# Side chains at the interface of a minibinder and KmtR

The target, the HTH-type transcriptional regulator KmtR from Actinomycetes: MSTPYEGRIPATPERLAAAAGTFDLLSVPGRLHLVWLLAGGESDVTTLSERTGASIPATSQQLAKLRAAGVVSSRREGRRQLYRVDDPHIVTLVQAMFEHIAADGTIALDPDERRPPRRPRFQSAG

The starting minibinder, 66 residues long: MSERARELIAEKGSIFARYLRREAARHGNEEGVERAIDLFVEALEGMTDEELENFKLDIDPKDLNQ

This is the structural model for those sequences.
Amino acid sequence: MSTPYEGRIPATPERLAAAAGTFDLLSVPGRLHLVWLLAGGESDVTTLSERTGASIPATSQQLAKLRAAGVVSSRREGRRQLYRVDDPHIVTLVQAMFEHIAADGTIALDPDERRPPRRPRFQSAG
Amino acid sequence: MSERARELIAEKGSIFARYLRREAARHGNEEGVERAIDLFVEALEGMTDEELENFKLDIDPKDLNQ
């Protein structure tokens, strides 16, 4: 009898539903892009809009959706709202996917054939 | 801001607010939802009339068809 393939955390129905909901949220490229940028540090809507090429209203819409789902949080800093990803497991998940996928979208079979993307530097000094 | 722009902002803001309140309630994360709505509406107010006419809400169709 072979060793169990999954000596790991149980896949309860509740865990499956929550994980599937997270994947559904991230399945939209615009939201995924925002999460990836925020993995590099806190940022405001204007900076995120510039980096993604989406309008400020489009960016604000996606940030509001991510916040409602608990994937990001925000805090006020002076006149700005700064967004962040609170759960480091979300950051790790997205980074692992990008390290598996080449810049042209080709999926690598062996991670050693591809260097991981460098993490963008987005936080201001301070 | 034109009267037409005010109507579009109210319409798009109302639709988004209904969606976002439902999502926040579903996730048990209702704190701050009204601020998020206000920030979105403020962002719409920064658009030109033409940009506002063409702006589409990014709401998942299944979330509209309860």

The site centred on the target helix running from I56 to A69, flanked by R31, V45 and the strand residues R76, Q81 and Y83. The binder faced it with its first two helices and its loops.

All structures and outcomes here were computed, by comparing predicted complexes, and none was measured. Each design was made from the best so far, called the reference, and judged against it.

## Helix 1 and the loop after helix 2

With F16->E/A36->I present, the binder's predicted hold on the target loosened greatly. F16 in helix 1 had rested against target Q61, A64 and K65, while A36 in helix 2 had grazed target A64. The variant could not be placed reliably. Losing an aromatic face or crowding a small pocket could each explain this.

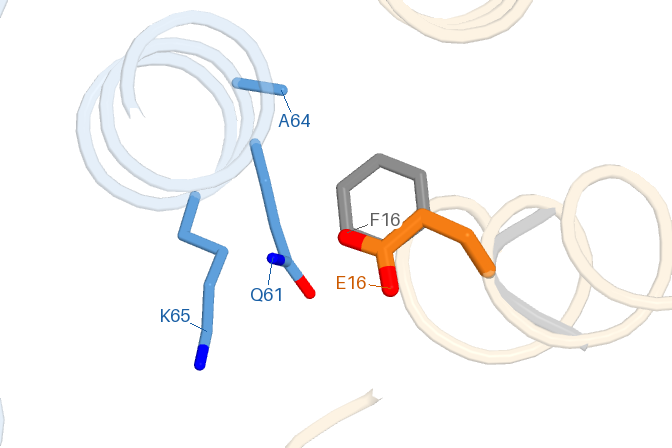
F16->E overlaid on the reference pose near target Q61, A64 and K65, with the old side chain gray, the new one orange and target residues blue. Each close-up shows one of several predicted models, with close polar atoms joined by dashes; the text follows the consensus of the predictions, so the two can differ.

The Y19->E/M47->V variant lost much of its predicted affinity. Y19 had lain against target K65, and the loop residue M47 against target P57. Glutamate might seem a natural partner for lysine, but no dependable complex emerged, and neither replacement could be blamed alone.

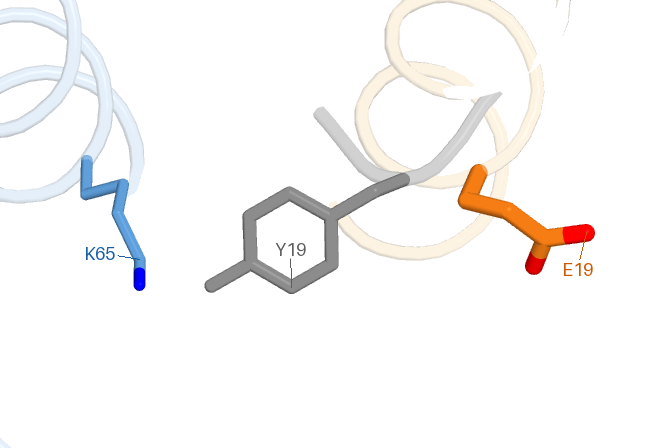
Y19->E overlaid on the reference pose beside target K65.

E23->Q/M47->Q counted as an upgrade to predicted binding, and became the reference. Position 23 still only brushed target A68, and Q47 leaned on target P57 as methionine had. Binder F40 gained contact with that proline, while binder D58 stopped nestling against target Q62. Glutamine roughly preserved the reach of both old side chains, but the source of the gain was unclear.

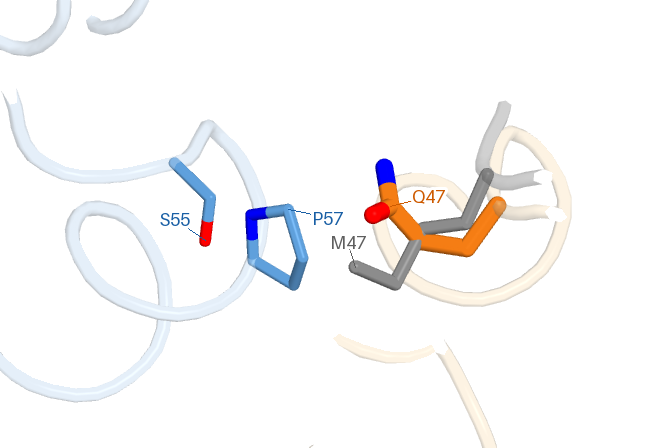
M47->Q beside target S55 and P57.

## Helix 2 and the C-terminal loop

Predicted binding with K56->Q/I59->H worsened sharply. Both binder loop residues had only skimmed target Q61, with I59 also near target K65, yet the variant found no convincing position. Such light contacts did not explain the loss; perhaps these residues supported the loop's shape.

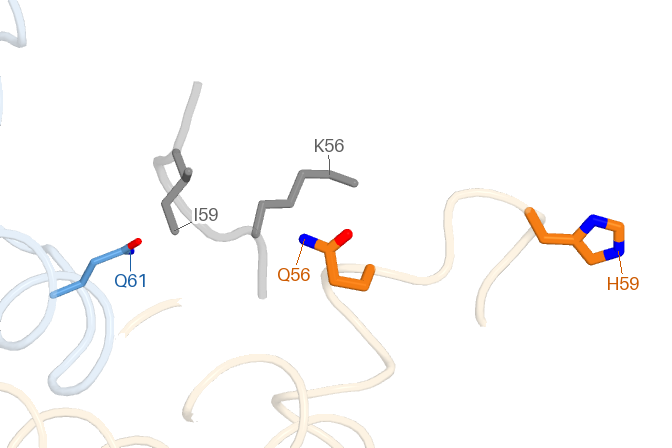
K56->Q/I59->H overlaid on the reference pose near target Q61.

Of the reference and the F40->I variant, the better predicted binder was by far the reference. From helix 2, F40 had covered target P57, S60 and Q61, with a backbone hydrogen bond involving S60. With isoleucine, the binder's placement became uncertain. This single replacement suggested that being hydrophobic was not enough: a short, branched side chain probably could not cover the same surface as a flat ring.

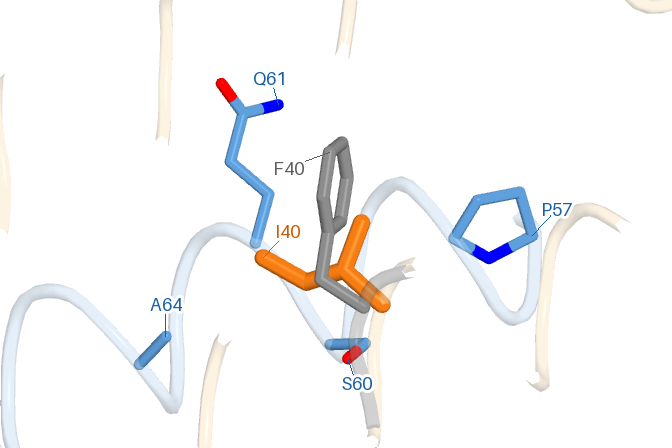
F40->I overlaid on the reference pose among target P57, S60, Q61 and A64.

There was reason to expect that F40->I/L44->I made binding much weaker. L44, a turn further along helix 2, had also touched target P57. Again no reliable complex was predicted. Since F40->I had done that alone, little could be learned about L44->I.

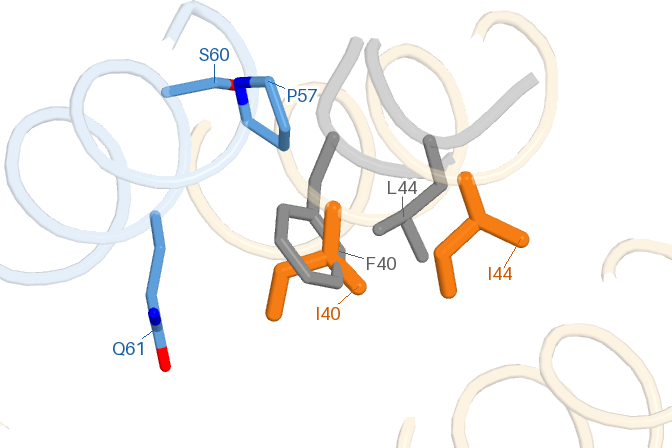
F40->I/L44->I overlaid on the reference pose near target P57, S60 and Q61.

Given F16->I/R35->K, the modelled grip on the target slackened severely. F16 had sat against target Q61 and A64, whereas R35 had lightly met target R67 and Q81. The variant had no trustworthy docking. Lysine kept the charge at 35, making the lost ring the likelier cause, though this was not isolated.

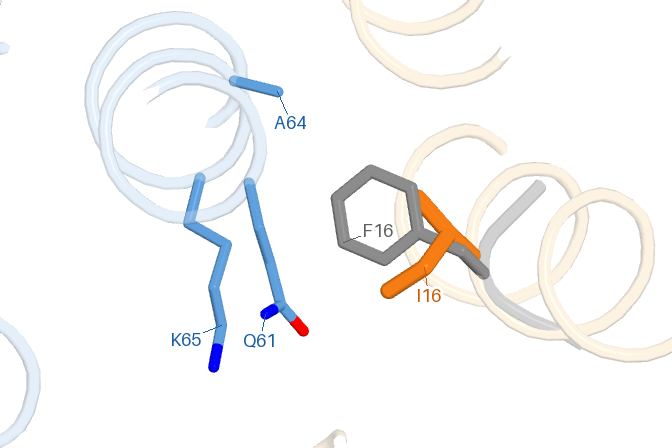
F16->I overlaid on the reference pose near target Q61, A64 and K65.

The I59->D variant gave up predicted affinity. Isoleucine had grazed target Q61 and K65; aspartate made no lasting contact, even with that lysine nearby. A hydrophobic residue here may have helped seat the binder's loop, a job for which aspartate and the earlier histidine would both be less suited.

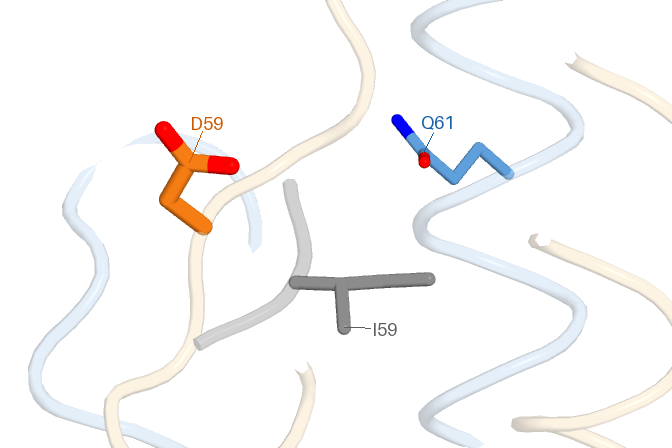
I59->D near target Q61.

## The target's strands and the surface around P57 and Q61

L39->Q/D49->E amounted to a step up in predicted binding, and was carried forward. L39 had leaned on target Q81, whereas Q39 touched target V45 and hydrogen-bonded to target Y83. Position 49, in helix 3, had no persistent target contact before or after. An amide suited to this partly polar patch was the plausible source of the gain, although the replacements were not separated. Binder R35 also moved near the like-charged target R67.

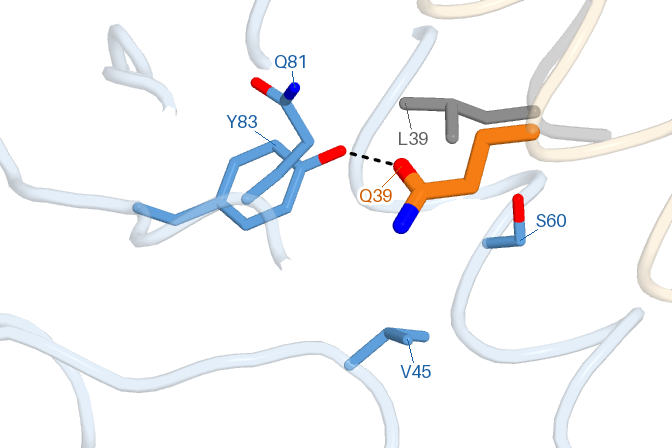
L39->Q among target V45, S60, Q81 and Y83.

Modelled binding with L57->M declined. Either side chain at this binder loop position merely brushed target Q61, but contacts vanished elsewhere: binder F16 with target K65, binder L20 with target A68, and binder A36 with target A64. The more flexible methionine may have altered how the binder's helices sat.

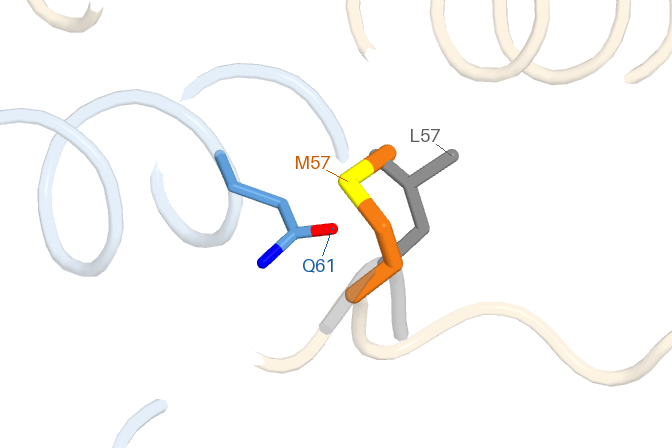
L57->M near target Q61.

Between the reference and the L44->H variant, the prediction favored the reference. Histidine pressed more closely on target P57 than leucine had, and binder K56 gained a backbone hydrogen bond with target Q61. However, binder F40 lost its contact with target P57, and binder L20 with target A68. The new contact seemed to come at the expense of the wider fit.

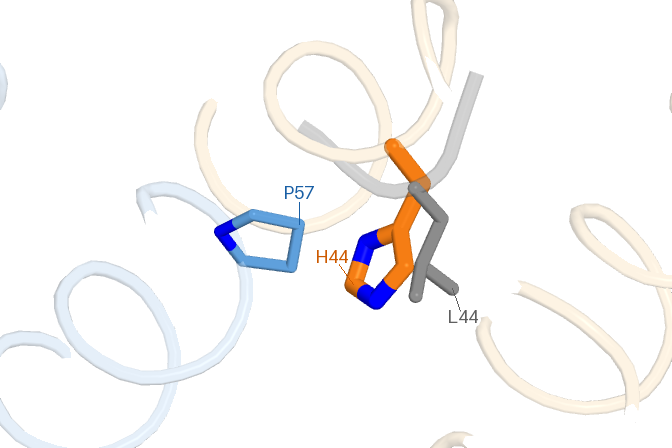
L44->H beside target P57.

L20->I/A43->I was expected to weaken binding greatly. In helix 1, position 20 kept target A64 but traded target A68 for K65. In helix 2, position 43 still met target I56 and P57. Meanwhile binder F16, A36 and F40 lost contact with target K65, A64 and P57, respectively. Extra bulk at 43 or branching near the backbone at 20 could have pushed the helices out of register.

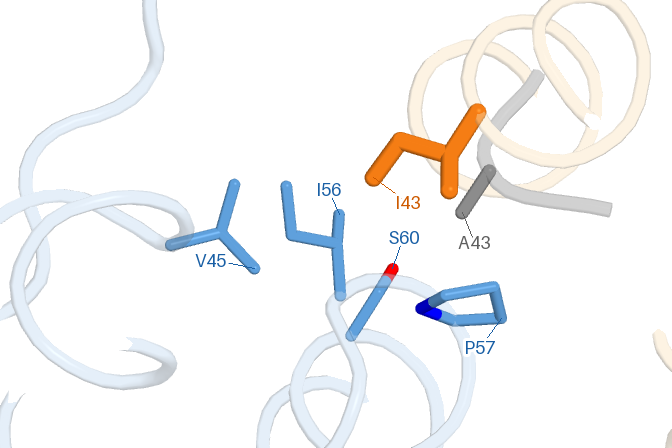
A43->I among target V45, I56, P57 and S60.

## Along the target helix and its neighboring strands

With Q23->H in place, the predicted hold loosened. Both side chains made only glancing contact with target A68. Binder V33 gained contact with that alanine while binder L20 lost it, which suggested a small, unhelpful shift of helix 1.

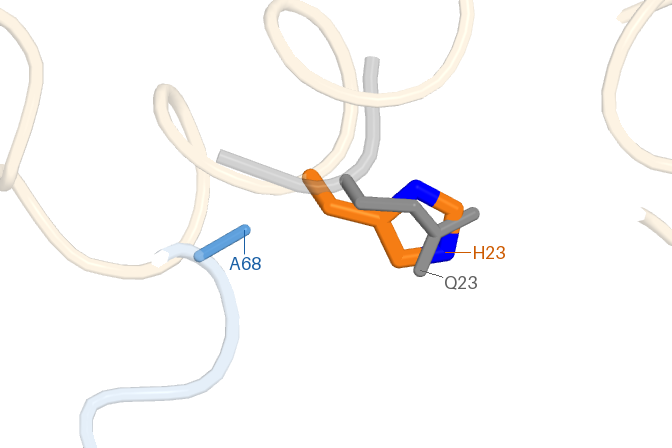
Q23->H near target A68.

The F16->H/D58->W variant suffered a large loss of predicted affinity. F16 had covered target Q61, A64 and K65. The loop residue D58 had formed salt bridges with target R31 and K65, a hydrogen bond with target Q62, and backbone hydrogen bonds with target Q61 and K65. No credible arrangement remained. Tryptophan could not replace those charge pairs, but the more polar ring at 16 may also have contributed.

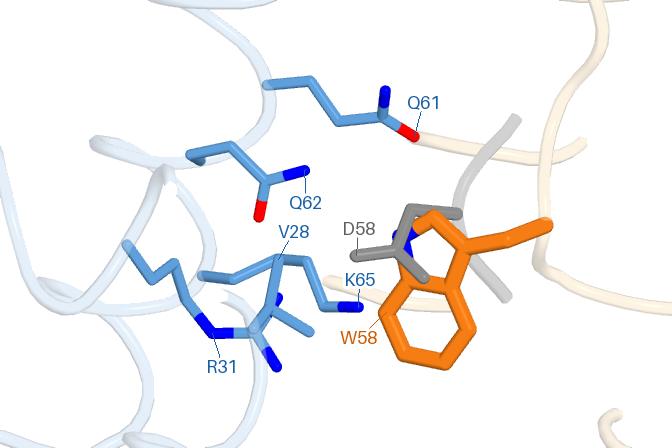
D58->W overlaid on the reference pose among target V28, R31, Q61, Q62 and K65.

A36->D was an upgrade in predicted binding, and became the reference. Aspartate kept alanine's contact with target A64 and added both close contact and a salt bridge with target R67. Binder N29 settled against target A68, and binder R35 left target R67, though it now approached target R76. A short acid apparently fitted this space and answered the arginine's charge, which the earlier isoleucine could not have done.

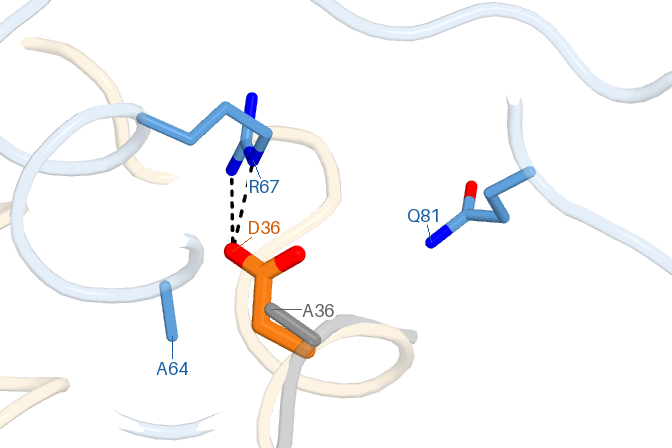
A36->D among target A64, R67 and Q81.

Computed binding with L20->Y/A24->I worsened markedly. Y20 retained leucine's contacts with target A64 and A68 and added a hydrogen bond to target R67, while I24 pressed on target A68, which alanine had only grazed. Yet binder H27 came away from target A69, and binder N29 lost its close fit against target A68. The larger side chains probably lifted the end of helix 1.

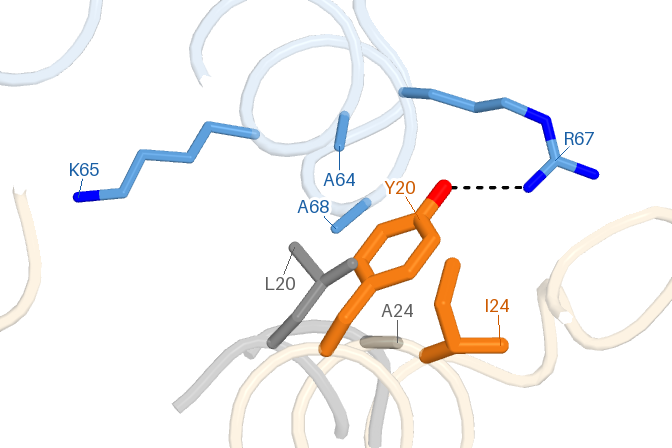
L20->Y/A24->I near target A64, K65, R67 and A68.

Of the reference and the Q39->E/Q47->M variant, neither was clearly the better predicted binder, so the reference stayed. E39 kept the hydrogen bond to target Y83 and lay against that residue and target V45, but lost the bond to target Q81, which binder D36 picked up. M47 touched target P57 as glutamine had, while binder F40 and L44 withdrew from it. The replacements may each have been neutral, or may have cancelled out.

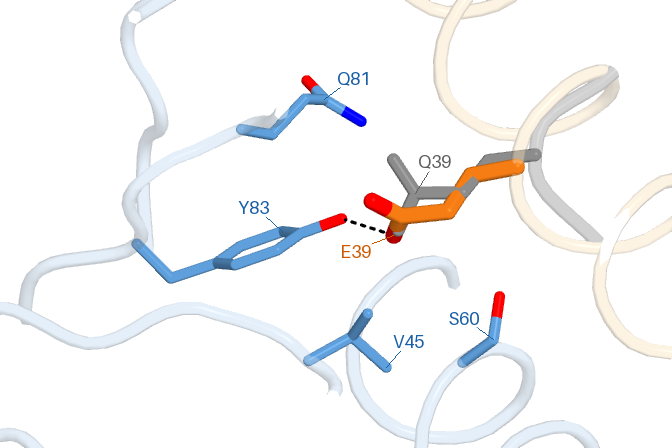
Q39->E among target V45, S60, Q81 and Y83.

## The complex as a whole

The best design carried E23->Q/A36->D/L39->Q/M47->Q/D49->E. Its interface was predicted with confidence, and its modelled binding was far better than that of the start.

Its sequence: MSERARELIAEKGSIFARYLRRQAARHGNEEGVERDIDQFVEALEGQTEEELENFKLDIDPKDLNQ

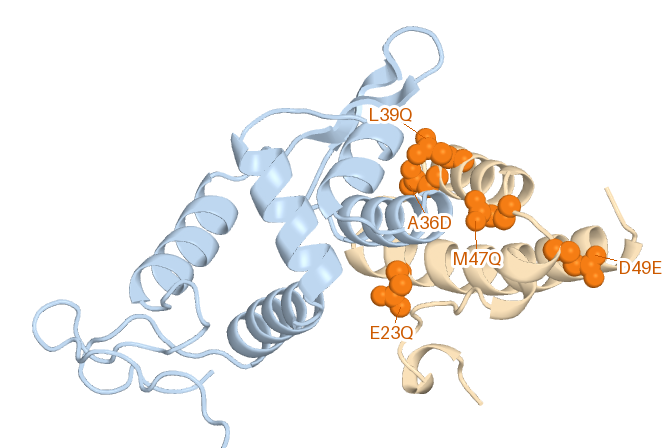
The whole final complex, with the target pale blue, the binder pale orange and the side chains that differ from the start as orange spheres.

## What this target wants

The predictions favored a snug, largely hydrophobic cover over the target helix. Binder F40 over target P57 and Q61 had the clearest support, with A43, L44, Q47 and F55 also surrounding the proline. Binder F16, Y19 and L20 covered target Q61 to A68; every design replacing them fared much worse, though always with a second replacement present.

Around that cover, the predictions favored polar partners: a short acid at binder 36 for target R67, glutamine or perhaps glutamate at binder 39 for target Y83, and retention of binder D58 for target R31, Q62 and K65.

They argued against removing the aromatic rings, adding bulk opposite target P57 or A68, putting histidine at binder 23, and disturbing binder L57 or I59, light as their contacts were. A new contact was generally a poor trade when it cost established ones elsewhere.